Scientist: The starting design is a 70-residue minibinder against a bacterial DUF4440 domain-containing protein.

The target sequence is: MKNTLIAIVLLLLNATFTMAQNKDYIKEITQLSKDKWEWMADKNIEKLKTLFHGNAKFVHMSGTWDTERELEIIETGSIWYKKATIYDTAVEVSENTAVVWNRITLESVVRGNDAKVEFTVTEVYQKMEENWKMLAMTFSSVRDTHEIEK

The starting binder is: QFPNGKLSPREFLQEARAELEKVKDEDPVAREIYEEISQALEEIEGDDPDNPEFSRLIFWYLEYLDQVER

Co-folded model of the target and the binder:
Amino acid sequence: MKNTLIAIVLLLLNATFTMAQNKDYIKEITQLSKDKWEWMADKNIEKLKTLFHGNAKFVHMSGTWDTERELEIIETGSIWYKKATIYDTAVEVSENTAVVWNRITLESVVRGNDAKVEFTVTEVYQKMEENWKMLAMTFSSVRDTHEIEK
Amino acid sequence: QFPNGKLSPREFLQEARAELEKVKDEDPVAREIYEEISQALEEIEGDDPDNPEFSRLIFWYLEYLDQVER
Repeated sequence: MKNTLIAIVLLLLNATFTMAQNKDYIKEITQLSKDKWEWMADKNIEKLKTLFHGNAKFVHMSGTWDTERELEIIETGSIWYKKATIYDTAVEVSENTAVVWNRITLESVVRGNDAKVEFTVTEVYQKMEENWKMLAMTFSSVRDTHEIEK
Repeated sequence: QFPNGKLSPREFLQEARAELEKVKDEDPVAREIYEEISQALEEIEGDDPDNPEFSRLIFWYLEYLDQVER
């Protein structure tokens, strides 16, 4: 009886802690994802180097490349991510892994040409030590009526 | 060279298709973009400057050019 009650209490305390941590992580990663778009628009390479994992993959319509190439693209502005307008966001957290889906209109400049495209962008983060690192970013071209099911 | 100065989206994509045709047999990405542009030009009527499919294809082509010329 006493050992069973202790075990039940420990299970309930663990579930409460997990729910609170997930809620905190949801808030953290939601803001970090917004900041990432602003850092990309501002070509803030110092912040992006801190955020992007060195072996991250960036999936684009024309190809998939690593962190070094993505940072070069941003720094030179060969693709300038001028403004991401976020219409909807979904976040899922499992332990130290977070996935963010952003439904956006991306206003960009590519090879000196303005372009405006609808995406759902998937971002995968992992908290390593005390900092979130982005492991993957995938641009999925969508229609403007596309909704993220929640 | 494809500056989008005065071309409509349809006209831009028609020129992009012609450029991609030159390399599509040697470049699978170019072939994919060529086929998607060709389908859009056939299926979408008119020249709405805000057509989201034209905008998407223009972005894809420009991004492709940026990558192949690096």

How does it sit on the target?

Colleague: Mostly along its third helix. Every structure and binding outcome here is computed, and none is measured. Binder F59 lies on a hydrophobic patch formed by target M61, V110, A115, V117 and F119, flanked by binder R56, W60 and L62. Binder E63 hydrogen bonds to target H60 and S62 and to the backbone of the target's M61–S62 loop. Further along, binder D66 and Q67 hydrogen bond to target S78 and R69, respectively. At the edges, salt bridges join binder E53 to target R143 and binder E69 to target R111.

Scientist: With that as the incumbent, what do the mutations P3S and F59Q do together?

Colleague: They give a predicted loss. Binder P3, in a loop, only grazes target N113, and serine finds no lasting partner. Glutamine at 59 still meets most of the hydrophobic patch but misses target F119, while binder E63 lets go of target H60. A polar amide on a greasy surface is the likelier culprit, though this variant doesn't separate the mutations.

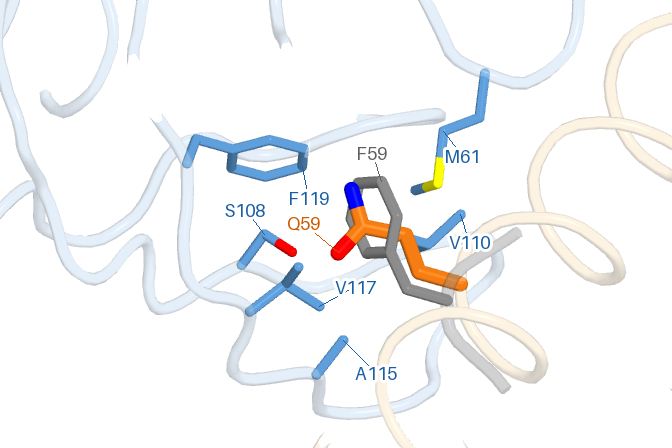
F59Q, with the old side chain in gray, the new in orange, and target residues including M61, V110, V117 and F119 in blue. The close-ups each come from a single predicted structure, whose polar contacts are dashed; the text counts only contacts that most of the models share.

Scientist: What about E63L, on helix 3?

Colleague: The predicted loss is large. Glutamate accepts hydrogen bonds from target H60, S62 and the loop backbone, which a leucine side chain cannot do. The variant has no reliable placement on the target, suggesting that this polar anchor helps position the whole helix.

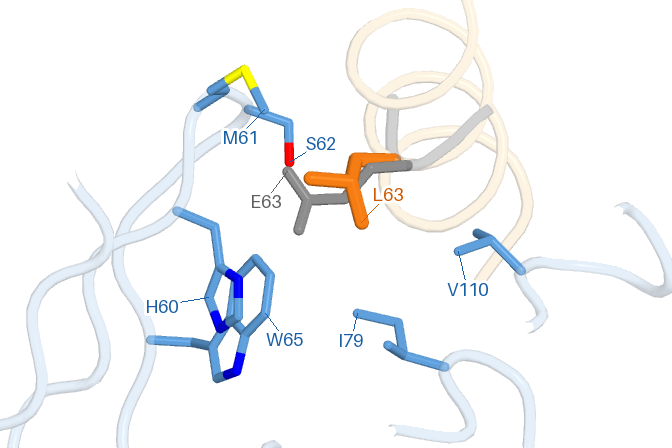
E63L with target H60, M61, S62, W65 and I79.

Scientist: And D66E, a turn further along?

Colleague: The prediction stays about level, so the incumbent stands. The longer acid trades a hydrogen bond to target S78 for a salt bridge with target R111, and its backbone bonds to target R69. Binder Q67 loses its own bond to that residue, so the changes may simply cancel.

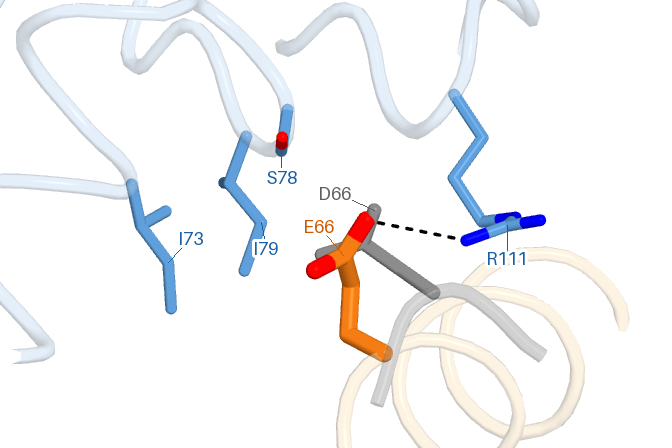
D66E beside target I73, S78, I79 and R111.

Scientist: Suppose N4F is paired with D66L.

Colleague: Again there is no clear predicted change, and neither is kept. The binder loop at position 4 gives up its backbone hydrogen bond to target N113. Leucine at 66 replaces the bond to target S78 with packing against S78, I79 and R111. Position 66 apparently can manage without a charge.

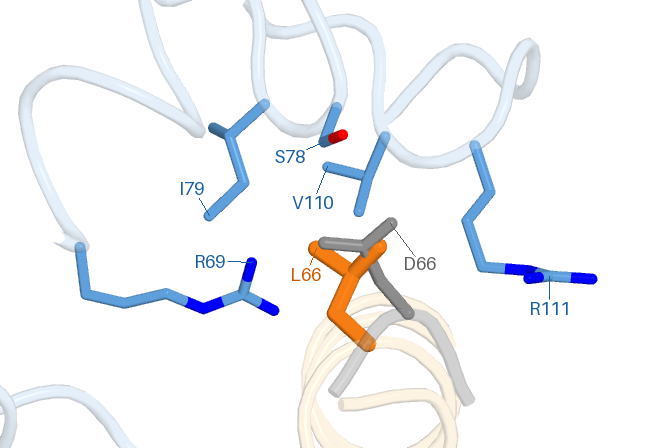
D66L among target R69, S78, I79 and R111.

Scientist: How does E53D fare, near the start of helix 3?

Colleague: It is essentially neutral in the prediction and isn't carried forward. Aspartate is shorter by a methylene but still forms the salt bridge with target R143, so either acid seems to reach.

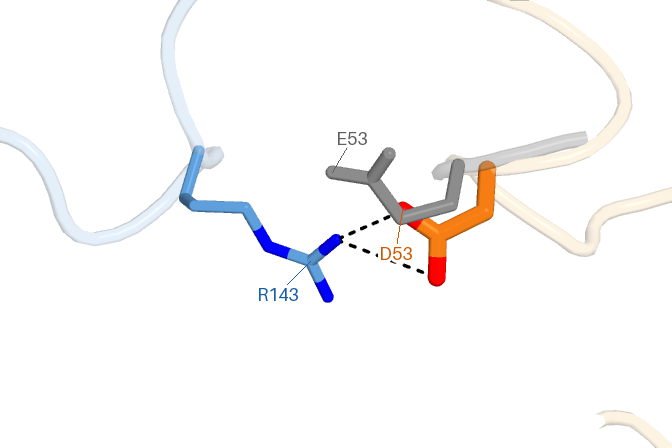
E53D and target R143.

Scientist: What happens with R56K and Q67K?

Colleague: That pair brings a predicted loss. Lysine at 56 stays on target M61 but shifts from target V117 to S141. Lysine at 67 leaves target W65 and R69 and bonds to the backbone of target S62. Binder W60 also loses its hydrogen bond to the target's M61 backbone. Either mutation could be responsible.

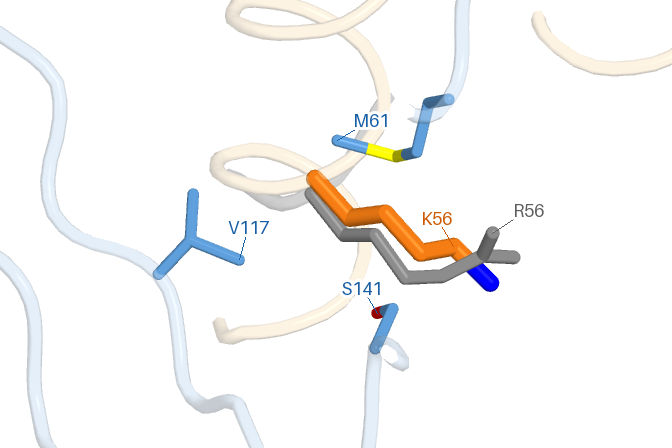
R56K with target M61, V117 and S141.

Scientist: And R56Y alone?

Colleague: Also a predicted loss. Tyrosine rests against target M61 and S141, where arginine meets M61 and V117. Arginine seems to suit this edge of the patch better, but that small shift in contacts doesn't really explain why.

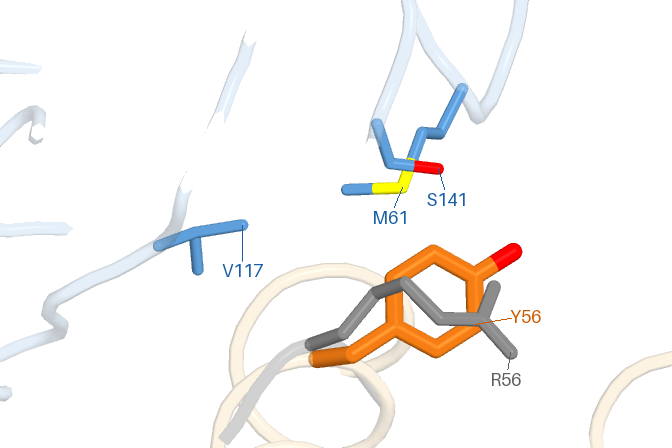
R56Y beside target M61, V117 and S141.

Scientist: What does E53R do?

Colleague: Reversing the charge produces a predicted loss. The salt bridge with target R143 disappears, the new arginine has no consistent partner, and binder R56 slips off target V117. Since aspartate is tolerated here, negative charge probably matters more than length.

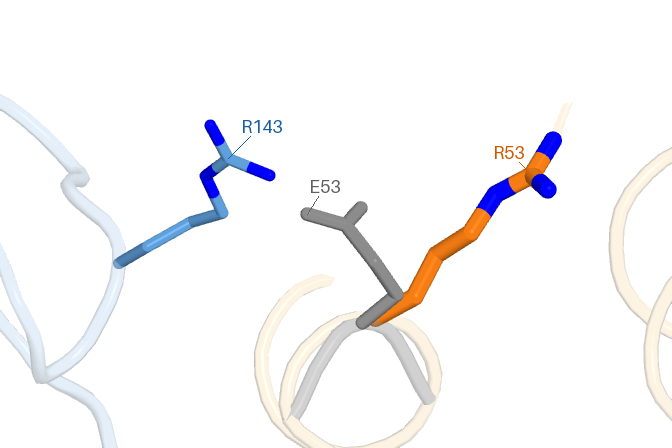
E53R and target R143.

Scientist: How about V29Q, on helix 2, with W60Y on helix 3?

Colleague: This is a predicted gain, and the variant becomes the incumbent. Valine hardly reaches target S62, whereas glutamine lies against it and hydrogen bonds to its backbone. Tyrosine retains tryptophan's packing on target M61 and S62, though without the bond to the M61 backbone. Either mutation may improve the fit around that loop. Binder R56 leaves target V117 here too, so that contact looks dispensable.

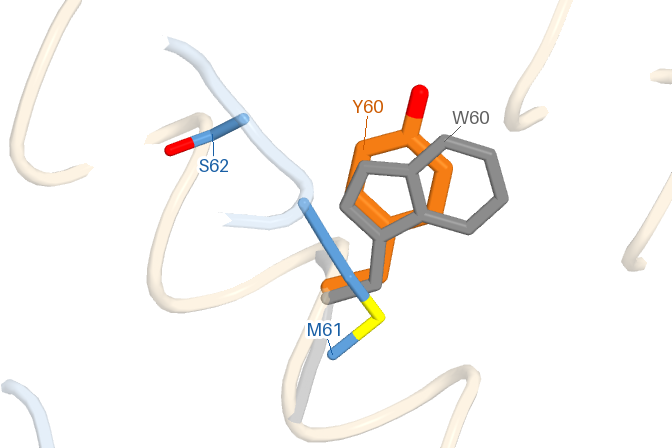
W60Y against target M61 and S62.

Scientist: From that incumbent, what does E63K give?

Colleague: A large predicted loss, with no trustworthy bound arrangement. Lysine puts a positive hydrogen bond donor where glutamate accepts bonds from target H60, S62 and the loop backbone. Taken with leucine, it suggests that this site wants an acceptor and that polarity alone isn't enough.

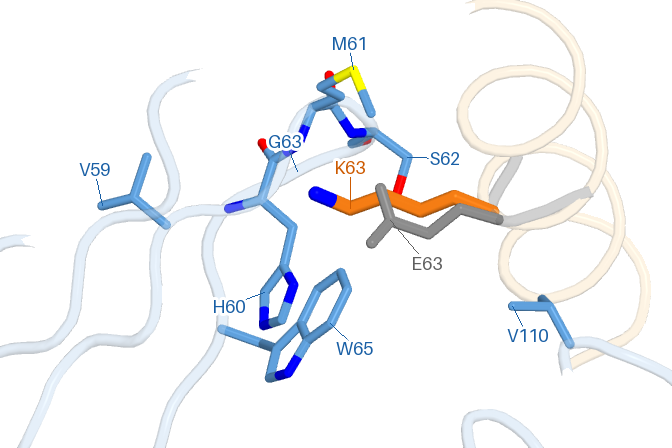
E63K, laid onto the earlier design's pose, with target H60, M61, S62 and W65.

Scientist: And R56A combined with D66E?

Colleague: The result is a predicted loss. Alanine only brushes target M61 and S141, where the incumbent's arginine packs. Glutamate at 66 keeps the bond to target S78 and adds a salt bridge with target R111, while binder E63 loses its side-chain hold on target S62. D66E alone is neutral in the starting design, which points toward the shortening at 56, although the background differs.

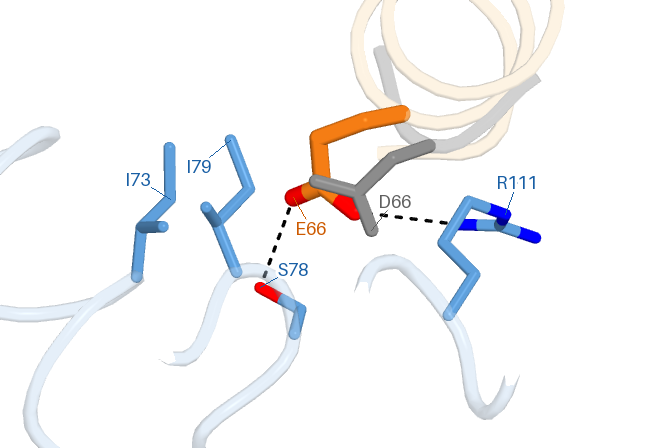
D66E with target I73, S78, I79 and R111.

Scientist: What about E63D?

Colleague: It yields a predicted gain and joins the incumbent. Aspartate keeps the hydrogen bonds to target H60 and S62, and its own backbone now bonds to S62, although it no longer touches target W65 or I79. Elsewhere, binder F12 meets target N113, binder L62 reaches target R111, and the backbone of binder D66 bonds to target R69. The shorter acid plausibly lets the helix settle closer while preserving the anchor.

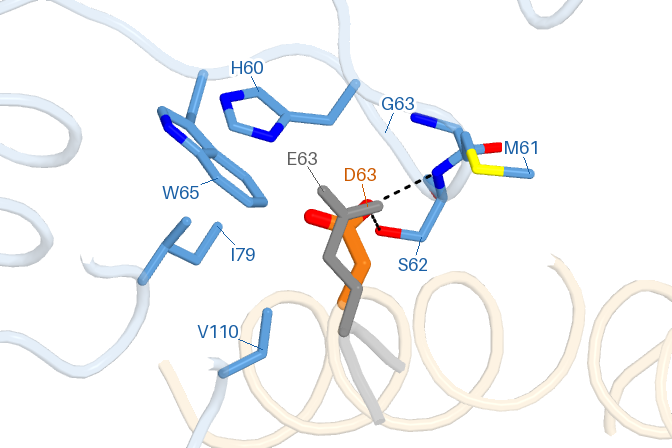
E63D among target H60, M61, S62, W65 and I79.

Scientist: How does D66N compare?

Colleague: It shows neither a predicted gain nor a loss, so aspartate stays. The amide replaces the salt bridge to target R111 with a hydrogen bond, and bonds to the backbone of target S78. Binder D63 loses contact with target H60 at no evident cost. Position 66 again looks permissive.

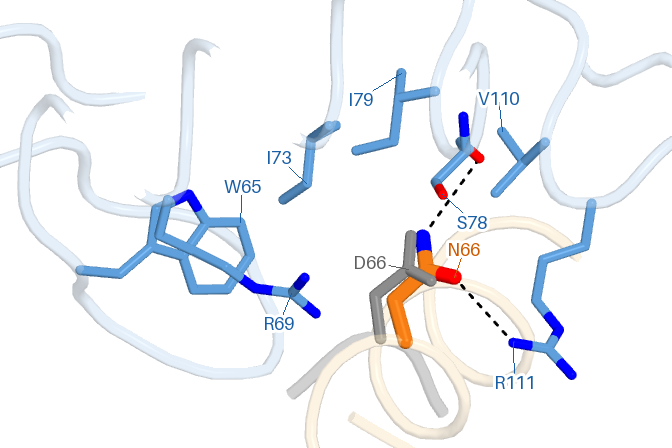
D66N near target R69, I73, S78 and R111.

Scientist: What comes of Q29V with Q67N?

Colleague: A predicted gain, making this the new incumbent. Position 29 returns to valine, still touching target S62 but no longer bonding to its backbone. Asparagine at 67 now makes such a bond while keeping glutamine's packing on target S62 and W65, and the backbone of binder Y64 also bonds to S62. The shorter amide may let helix 3 take over that job, but neither mutation is isolated.

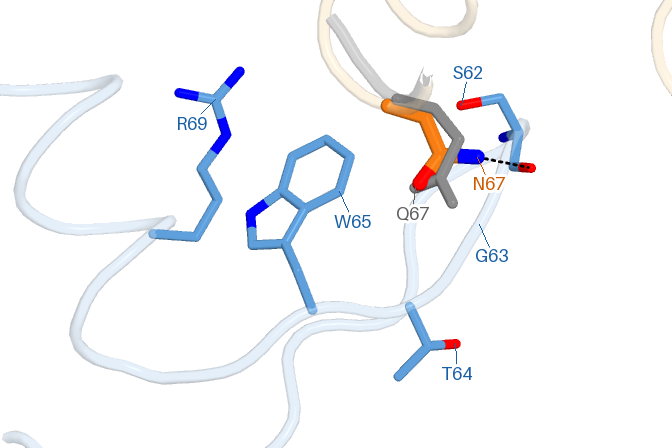
Q67N with target S62, G63, T64, W65 and R69.

Scientist: And S55Q together with D63M?

Colleague: They cause a large predicted loss. Glutamine at 55 retains serine's bond to the backbone of target K116 and adds packing there. Methionine touches target H60, W65 and I79, but aspartate's side-chain hydrogen bonds are gone. That is the likelier cause, given the other variants at 63: nonpolar contact seems a poor substitute for the carboxylate.

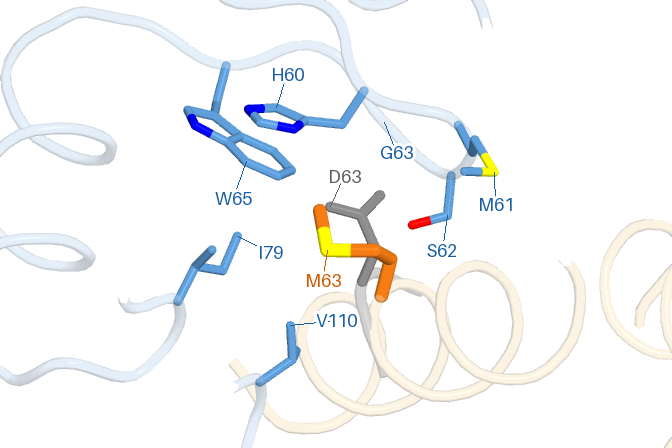
D63M among target H60, S62, W65 and I79.

Scientist: What does Y60A do?

Colleague: Removing the ring leads to a predicted loss. Alanine still touches target M61 but no longer covers target S62, and a new bond from binder D63 to the target's M61 backbone doesn't compensate. Aromatic bulk over this loop appears useful.

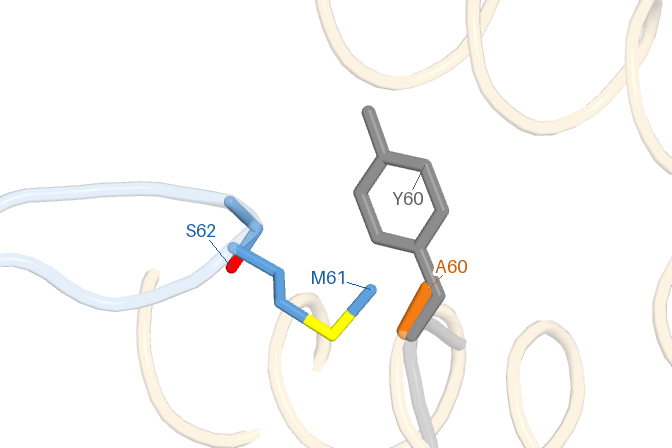
Y60A beside target M61 and S62.

Scientist: How about L62I with D63E?

Colleague: Here the predicted loss is large, and the binder cannot be placed with any certainty. In the incumbent, L62 lies against target V110, R111 and N113, while D63 holds target H60 and S62. Isoleucine branches closer to the backbone and may fit poorly. Glutamate is compatible with earlier designs but could be too long for this one. Without new contacts, the blame can't be divided.

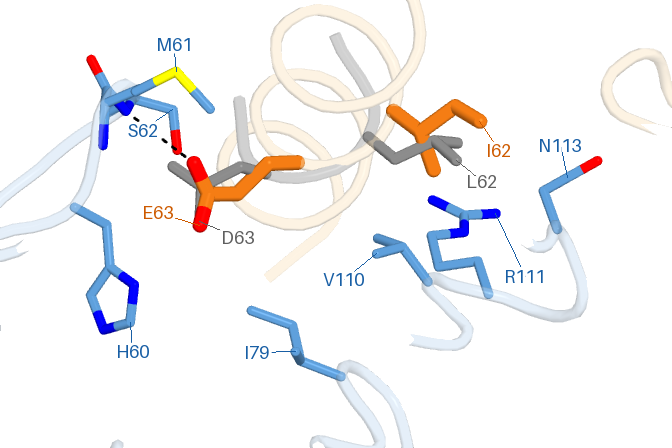
D63E and L62I with target H60, S62, V110, R111 and N113.

Scientist: And Y60T with Y64D?

Colleague: Another large predicted loss, with no dependable complex to inspect. In the incumbent, Y60 covers target M61 and S62, and the backbone of binder Y64 bonds to S62. Threonine offers less surface, as alanine does, and both new residues are relatively poor helix formers. Lost packing or a disturbed helix could each contribute.

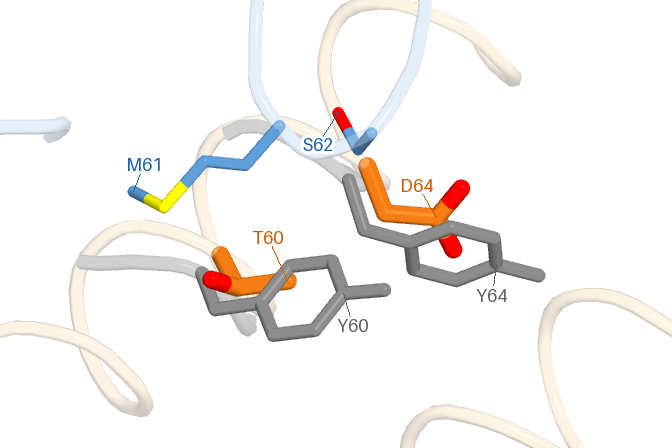
Y60T and Y64D with target M61 and S62.

Scientist: Which design comes out best overall?

Colleague: The incumbent carrying W60Y, E63D and Q67N, with position 29 back at its original valine. It shows a large predicted gain over the start, and its interface is modelled with confidence.

Its sequence is: QFPNGKLSPREFLQEARAELEKVKDEDPVAREIYEEISQALEEIEGDDPDNPEFSRLIFYYLDYLDNVER

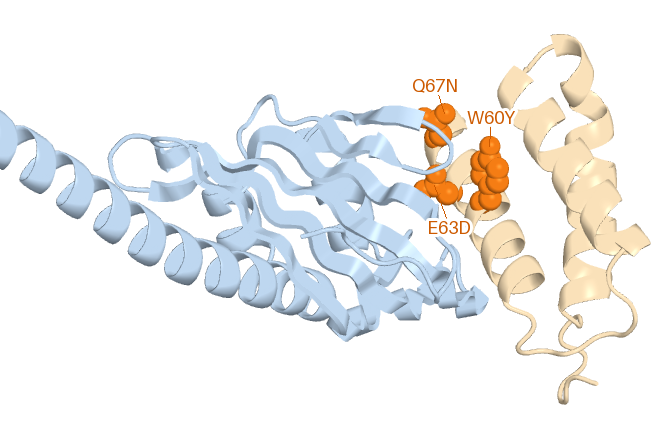
The whole final complex, with the target in pale blue, the binder in pale orange, and side chains that differ from the start as orange spheres.

Scientist: So what does this target want from a binder?

Colleague: The predictions favor a helix that grips the target's H60–S62 stretch with hydrogen bonds and covers the hydrophobic patch beside it. On the binder, that means an acid at 63, preferably aspartate, phenylalanine at 59 and an aromatic ring at 60. Leucine at 62 and asparagine at 67 belong to the best arrangement, though their evidence, like that for 59, comes from paired mutations. Arginine is favored at binder 56, as is either acid at 53 opposite target R143, while binder 66 tolerates varied chemistry.

Above all, the predictions argue against a hydrophobic or positive side chain at binder 63. They also disfavor a positive charge at 53, a small residue at 60 and, less certainly, a polar one at 59. Even conservative swaps deserve care around the anchor, where a single methylene changes the predicted binding.